Side-chain replacements in a nanobody against a Rotaria ubiquitin-like domain-containing protein

The target was a ubiquitin-like domain-containing protein from Rotaria, possibly a single domain of it: MTTQEVLVTVKGHARLIEIDTNTVTMDSICRQIKIAVGLDDDTPTLIEIYNAKWKNFVAFTKIKQLYQERMIHFQLDEVTNLPDLNLLVRKI

The starting binder was a nanobody (VHH) of 114 residues: QVQLQESGGGLVQAGGSLRLSCAASGSVTRLDSMGWYRQAPGKQREFVAISFGVAKGYAGSVKGRFTISRDNAKNTVYLQMNSLEPEDTAVYYCNVRKDDTKYWGQGTQVTVSA

A model of the two together, with the target as the first chain:
């Protein structure tokens, strides 16, 4: 059994998806999330993961963040303005 | 390094069905994603469907009508197209990703008559 169910929210609308956890790289996981919500795997997106300690979404930048939570919840934003990533991080 | 051969296109009446196939050859170990794009005359190429691992994704205009499937032993991806509409008329291109490189087929014509 090599799949995991995770929650993904896009524009406030949540859905459950399955991700393949056999090959775990940032690229593989991010592409699976995008594909599952109907995006091309090359679509620029900001992907965040919920951190229960801080009760907030934080940038998904490290694979270990998948293992830090009992329930895995991603949030996606489309990059509609080529913003500096620092802008998004500062708003957290 | 990866060569793609599409088949299954043709002329069909609205409401009909077609099944496209795309076989990959060459350096085909560990293919990442396989998928389908289409381009109608005078329009930009658009995403149709993609398969990566257990994930399957569809453009909104084809969701519920098209189904992607994949045979990893044969390195072949399929697109079952049901309830075809004239707006589905396009050249359909197979796409495969290996590492950071995308490979494209030469395309197969699908024409849906009213």
């Amino acid at each position: 059994m090599t799949t995991q169910e995770v929650l993904v929210t896009v524009k406030g609308h949540a859905r459950l998806i399955e991700i393949d956890t056999n090959t775990v790289t940032m690229d593989s996981i991010c592409r699976q999330i995008k594909i599952a919500v109907g995006l091309d795997d090359d679509t620029p997106t900001l992907i965040e993961i919920y951190n229960a300690k801080w009760k907030n979404f934080v940038a998904f930048t490290k694979i270990k963040q998948l293992y830090q939570e009992r329930m895995i919840h991603f949030q996606l934003d489309e990059v509609t303005n080529l913003p500096d990533l620092n802008l998004l991080v500062r708003k957290i | 390094q990866v060569q793609l051969q599409e088949s299954g296109g043709g002329l069909v009446q609205a409401g009909g069905s077609l099944r496209l196939s795309c076989a990959a050859s060459g350096s085909v170990t560990r293919l990442d994603s396989m998928g389908w794009y289409r381009q109608a005359p005078g329009k930009q190429r658009e995403f149709v469907a993609i398969s990566f691992g257990v994930a399957k994704g569809y453009a909104g205009s084809v969701k519920g009508r098209f189904t992607i499937s994949r045979d990893n032993a044969k390195n072949t991806v399929y697109l079952q197209m049901n309830s075809l509409e004239p707006e589905d008329t396009a050249v359909y291109y197979c796409n495969v990703r290996k590492d950071d490189t995308k490979y494209w087929g030469q395309g197969t014509q699908v024409t849906v008559s009213a």

Residues were numbered sequentially along each chain, not by an antibody scheme. The site comprised a target helix bearing Arg31, Gln32 and Ile35, strand residues including Thr3, Ile19 and Asp20, and a loop with the acidic run Asp40, Asp41 and Asp42. The binder's CDR2 lay against the helix and strands, while its CDR3 residues Arg97 and Lys102 formed salt bridges with the loop. All structures and effects described here were predictions from a structural model, plausible but unverified by experiment.

With I50F in the first round, the modelled complex seemed more loosely bound. The binder's Ile50, in CDR2, had rested against target Ile35 and Asp41, but the phenylalanine variant could not be placed reliably. The ring may have been too bulky for this space.

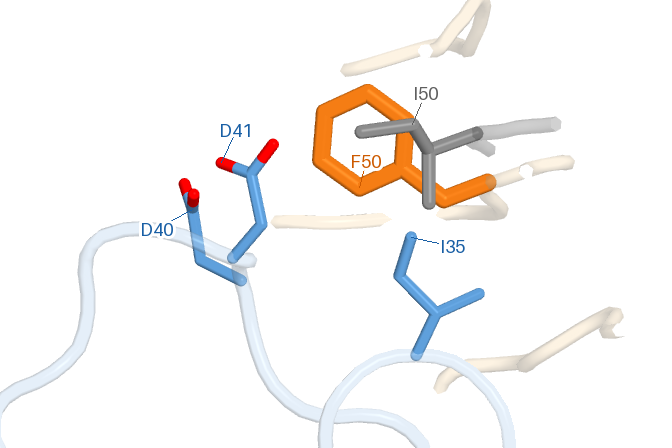
I50F near target Ile35, Asp40 and Asp41, with the old side chain in gray, the new in orange and target residues in blue. The close-ups each come from a single predicted structure, whose polar contacts are dashed; the text counts only contacts that most of the models share.

Following G53L, the target was predicted to be bound better than by the starting design. The binder's Gly53 had only grazed target Asp20, whereas leucine packed against both Asp20 and Gln32, probably filling space between strand and helix. This variant became the best design so far.

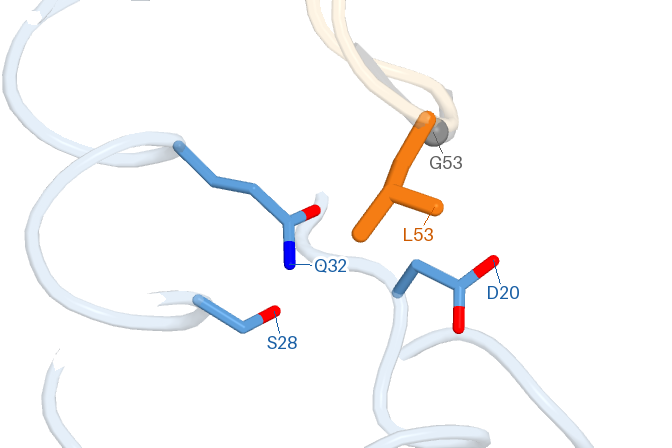
G53L with target Asp20, Ser28 and Gln32.

The G57E variant lost much of its predicted affinity. The binder's Gly57 had just reached target Ile35, and with glutamate no dependable arrangement of the complex emerged. A long, charged side chain may have found no room beside the helix.

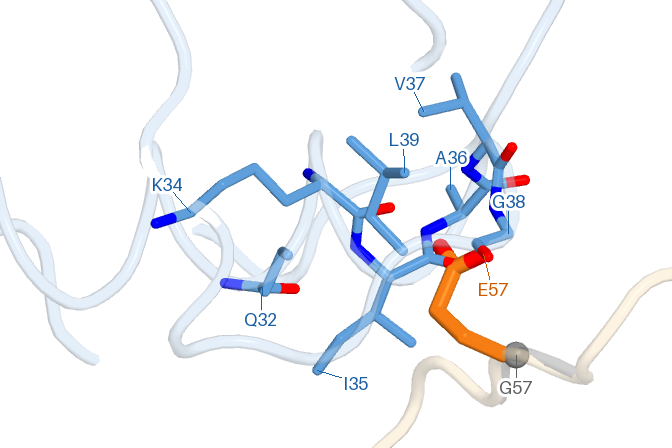
G57E laid onto the earlier design's pose, near target Ile35, Ala36 and Gly38.

The fourth round, G57S, gave a worse binder in the model. Serine lay against target Ile35 and Gly38 and hydrogen-bonded to the Gly38 backbone, but the binder's framework residue Phe47 lost its packing against target Leu39. The new contacts may have come at the expense of the surrounding fit.

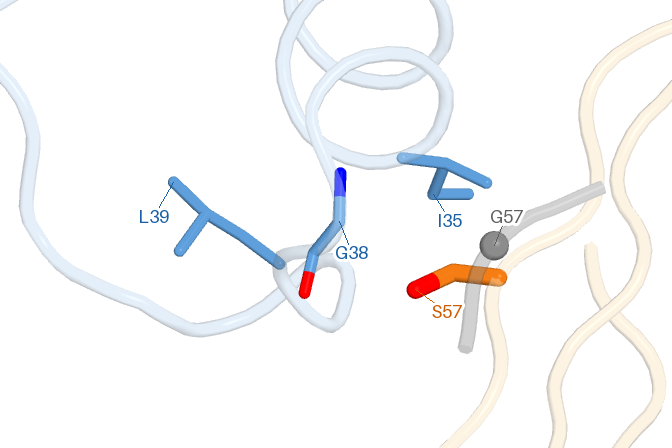
G57S with target Ile35, Gly38 and Leu39.

With A55G, the computed complex seemed far more loosely bound. The binder's Ala55 had sat against target Gln32 and Ile35, and the glycine variant could not be positioned with confidence. Losing the methyl group probably removed useful packing and made CDR2 more flexible.

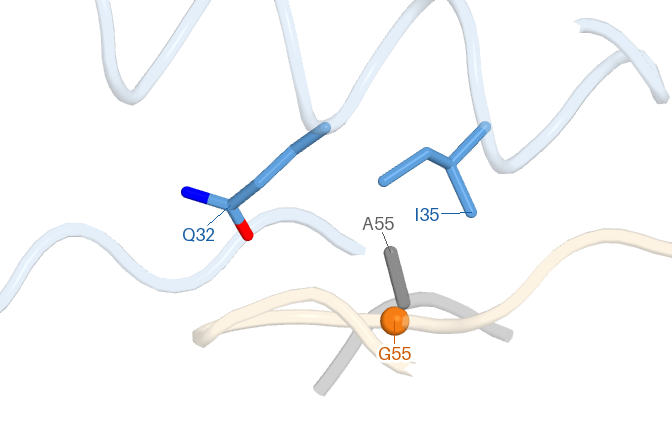
A55G laid onto the earlier design's pose, with target Gln32 and Ile35.

Following K56T and Y58S together, the target was expected to be bound better than by the best design so far. Before and after, these CDR2 positions only brushed target Ile35 and Gly38, respectively, and the binder's Ser33 lost a hydrogen bond to target Asp41. The contacts did not explain the gain, and neither replacement could be credited alone. Both were carried forward.

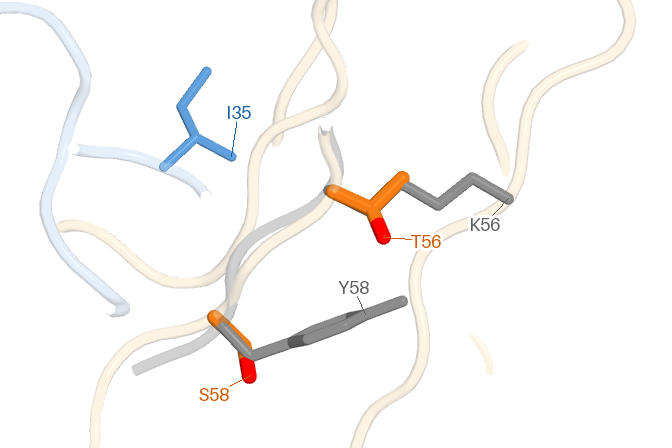
K56T and Y58S with target Ile35.

The I50G variant gained predicted affinity and became the best design so far. Glycine gave up the isoleucine's packing against target Ile35 and Asp41, and binder Phe52 also eased off Ile35. However, binder Ser33 regained its hydrogen bond to target Asp41, and binder Phe47 now met target Gly38. Taken with I50F, this suggested that less bulk here let neighbouring residues settle against the loop.

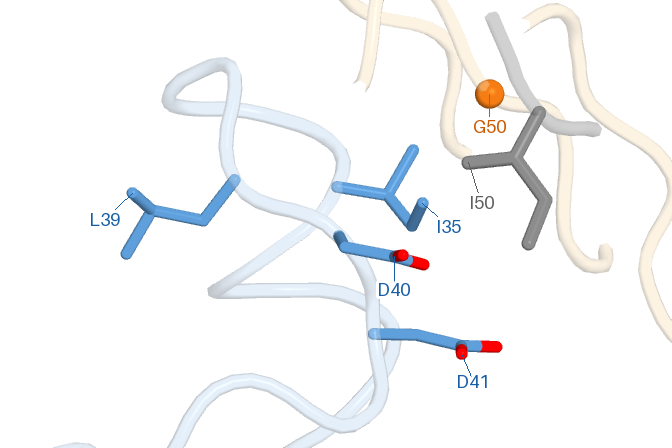
I50G with target Ile35, Leu39, Asp40 and Asp41.

The pair L53N and V54Y gave a far worse binder by prediction. Asparagine only skimmed target Asp20 and Gln32, where leucine had packed, while tyrosine reached target Met1 and kept Asp20 but lost valine's hold on Thr3 and Ile19. A hydrogen bond from binder Ser33 to target Arg31 also disappeared. Either replacement could have spoiled the fit.

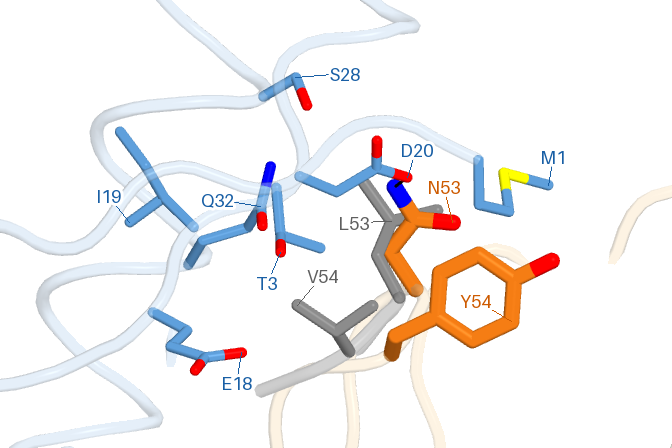
L53N and V54Y with target Met1, Thr3, Ile19, Asp20 and Gln32.

With G57S, now tried in the design carrying Gly50, Thr56 and Ser58, the modelled complex seemed far more loosely bound. Serine turned glycine's faint contacts with target Ile35 and Gly38 into hydrogen bonds to their backbone, but binder Phe47 lost its packing against Gly38. Again, a side chain here appeared to disturb the framework's seat on the loop.

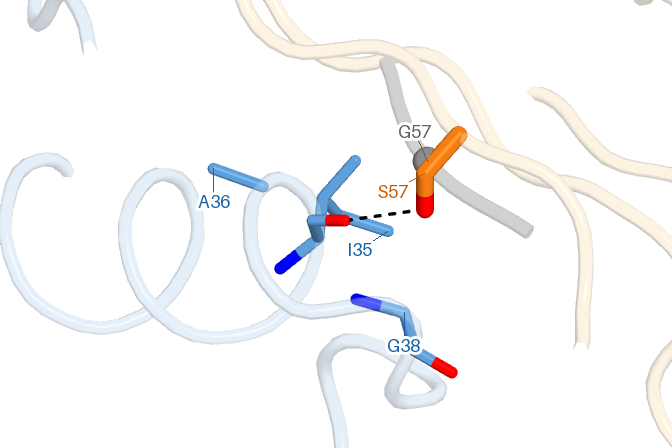
G57S with target Ile35, Ala36 and Gly38.

Following R97L in CDR3, the target was predicted to be bound worse than by the best design so far. The binder's Arg97 had formed a salt bridge with target Asp41 and lain against target Arg31, and leucine scarcely reached either. Those interactions apparently outweighed any repulsion between the two arginines.

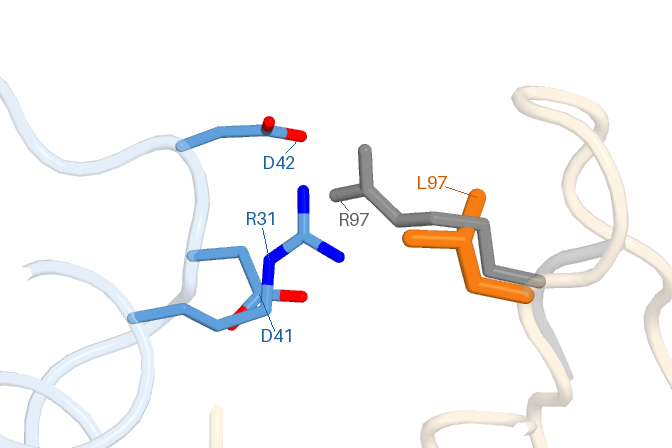
R97L with target Arg31, Asp41 and Asp42.

The variant carrying F52Y and V54P lost predicted affinity. Both new residues kept the old contacts, with tyrosine adding target Ile35 and proline adding target Met1 and Glu18. Between them, however, binder Leu53 lost its packing against target Asp20 and Gln32, and binder Ser33 lost its bond to target Arg31. The pair may have reshaped CDR2.

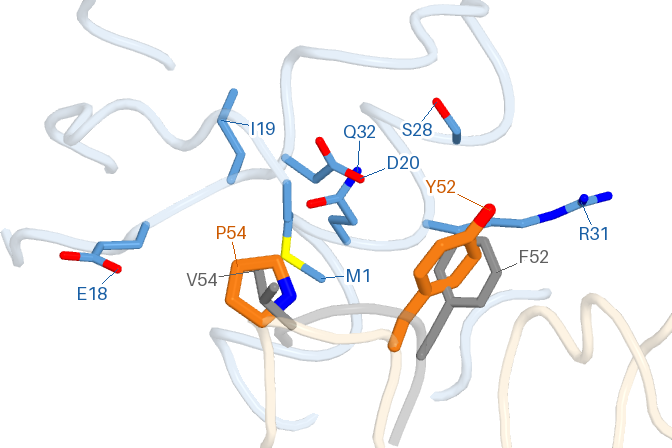
F52Y and V54P with target Met1, Glu18, Asp20, Arg31 and Gln32.

The twelfth round, F52R, gave a far worse binder in the model. Like phenylalanine, arginine lay along target Ser28, Arg31 and Gln32, and it added a salt bridge to target Asp27, but binder Ser33 lost its bond to Arg31. A flexible, positive side chain was probably a poor substitute for a ring beside the target's arginine.

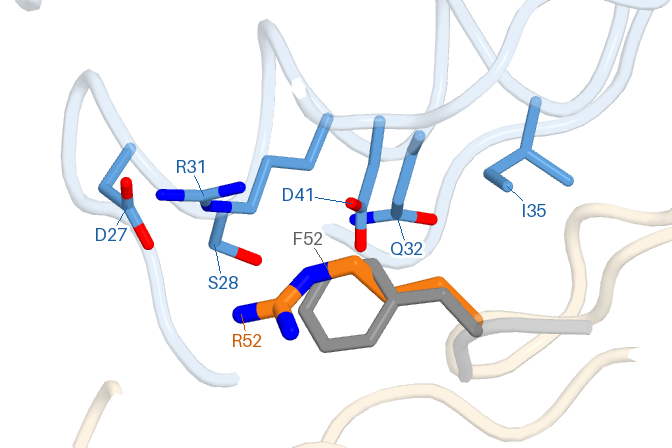
F52R with target Asp27, Ser28, Arg31 and Gln32.

With F52P, the computed complex seemed much more loosely bound. Proline met target Gln32 and Ile35 but no longer covered Ser28 and Arg31, and binder Ser33 lost its hydrogen bonds to target Arg31 and Asp41. Proline was probably too short to span the helix face and may also have strained the backbone.

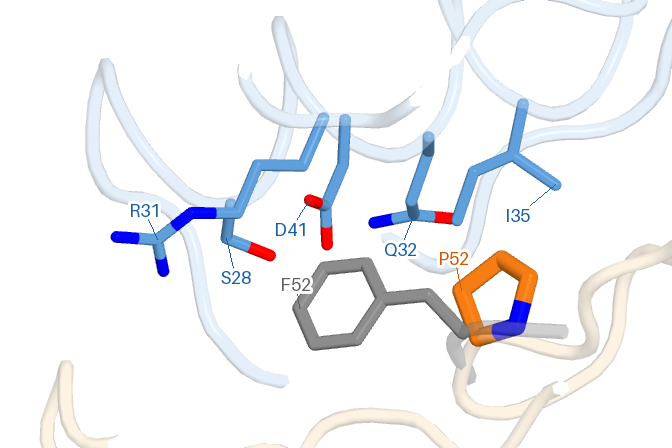
F52P with target Ser28, Arg31, Gln32 and Ile35.

Following F52Y alone, the target was expected to be bound about as well as by the best design so far. Tyrosine covered target Ser28, Arg31 and Gln32 as phenylalanine had, suggesting that the aromatic ring was what mattered. The loss in the eleventh round thus pointed to V54P, alone or in combination. The binder kept Phe52.

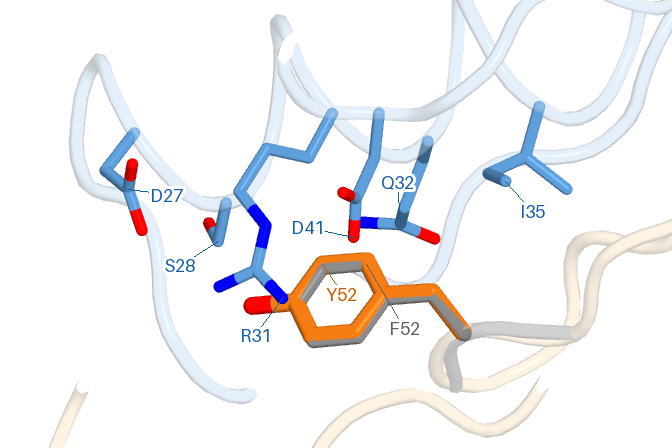
F52Y with target Ser28, Arg31 and Gln32.

The variant with L53I and A59G lost a great deal of predicted affinity. Isoleucine retained leucine's contacts with target Asp20 and Gln32, and binder position 59 remained at the fringe of target Gly38, so the local contacts did not explain the loss. Binder Ser33 did lose its bond to target Arg31, but neither replacement could be singled out.

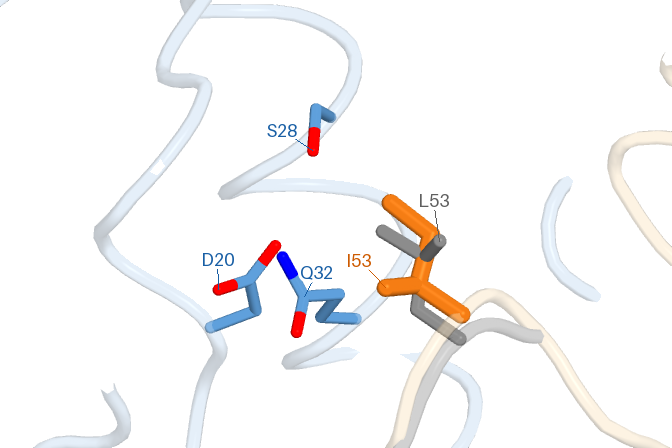
L53I with target Asp20, Ser28 and Gln32.

The S58N replacement brought essentially no change in predicted binding. Serine and asparagine both made only glancing contact with target Gly38, consistent with a position at the edge of the interface. The binder kept Ser58.

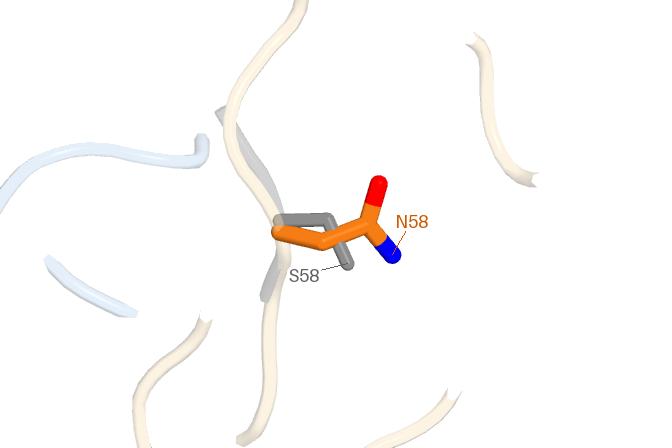
S58N, with no target residue close enough to be drawn.

The best design overall came from the seventh round, carried I50G, G53L, K56T and Y58S, and was predicted to bind far better than the starting nanobody: QVQLQESGGGLVQAGGSLRLSCAASGSVTRLDSMGWYRQAPGKQREFVAGSFLVATGSAGSVKGRFTISRDNAKNTVYLQMNSLEPEDTAVYYCNVRKDDTKYWGQGTQVTVSA

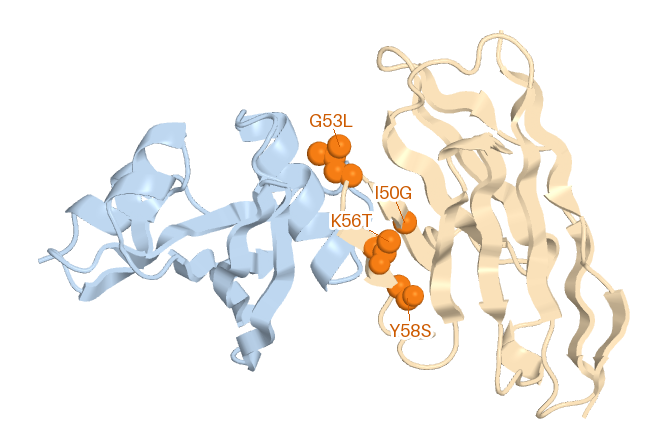
The whole final complex, with the target in pale blue, the binder in pale orange and side chains that differ from the start as orange spheres.

Taken together, the predictions favored a binder that packed CDR2 against the target's helix and strands, with an aromatic ring at position 52, leucine at 53, valine at 54 and alanine at 55, although valine was only ever replaced as part of a pair. Around this patch they favored polar partners: binder Asp32 for target Arg31, Ser33 for Arg31 and Asp41, Tyr37 for Asp40, and the positive Arg97 and Lys102 for Asp41 and Asp42. Glycine was preferred at binder positions 50 and 57, apparently letting Phe47 lie along the target's loop, and Thr56 with Ser58 was favored as a pair. The changes to avoid were bulk at 50, even a small side chain at 57, arginine or proline at 52, glycine at 55 and loss of the charge at 97. New hydrogen bonds or salt bridges brought no predicted benefit when they came with a poorer fit of the binder's Ser33 or Phe47.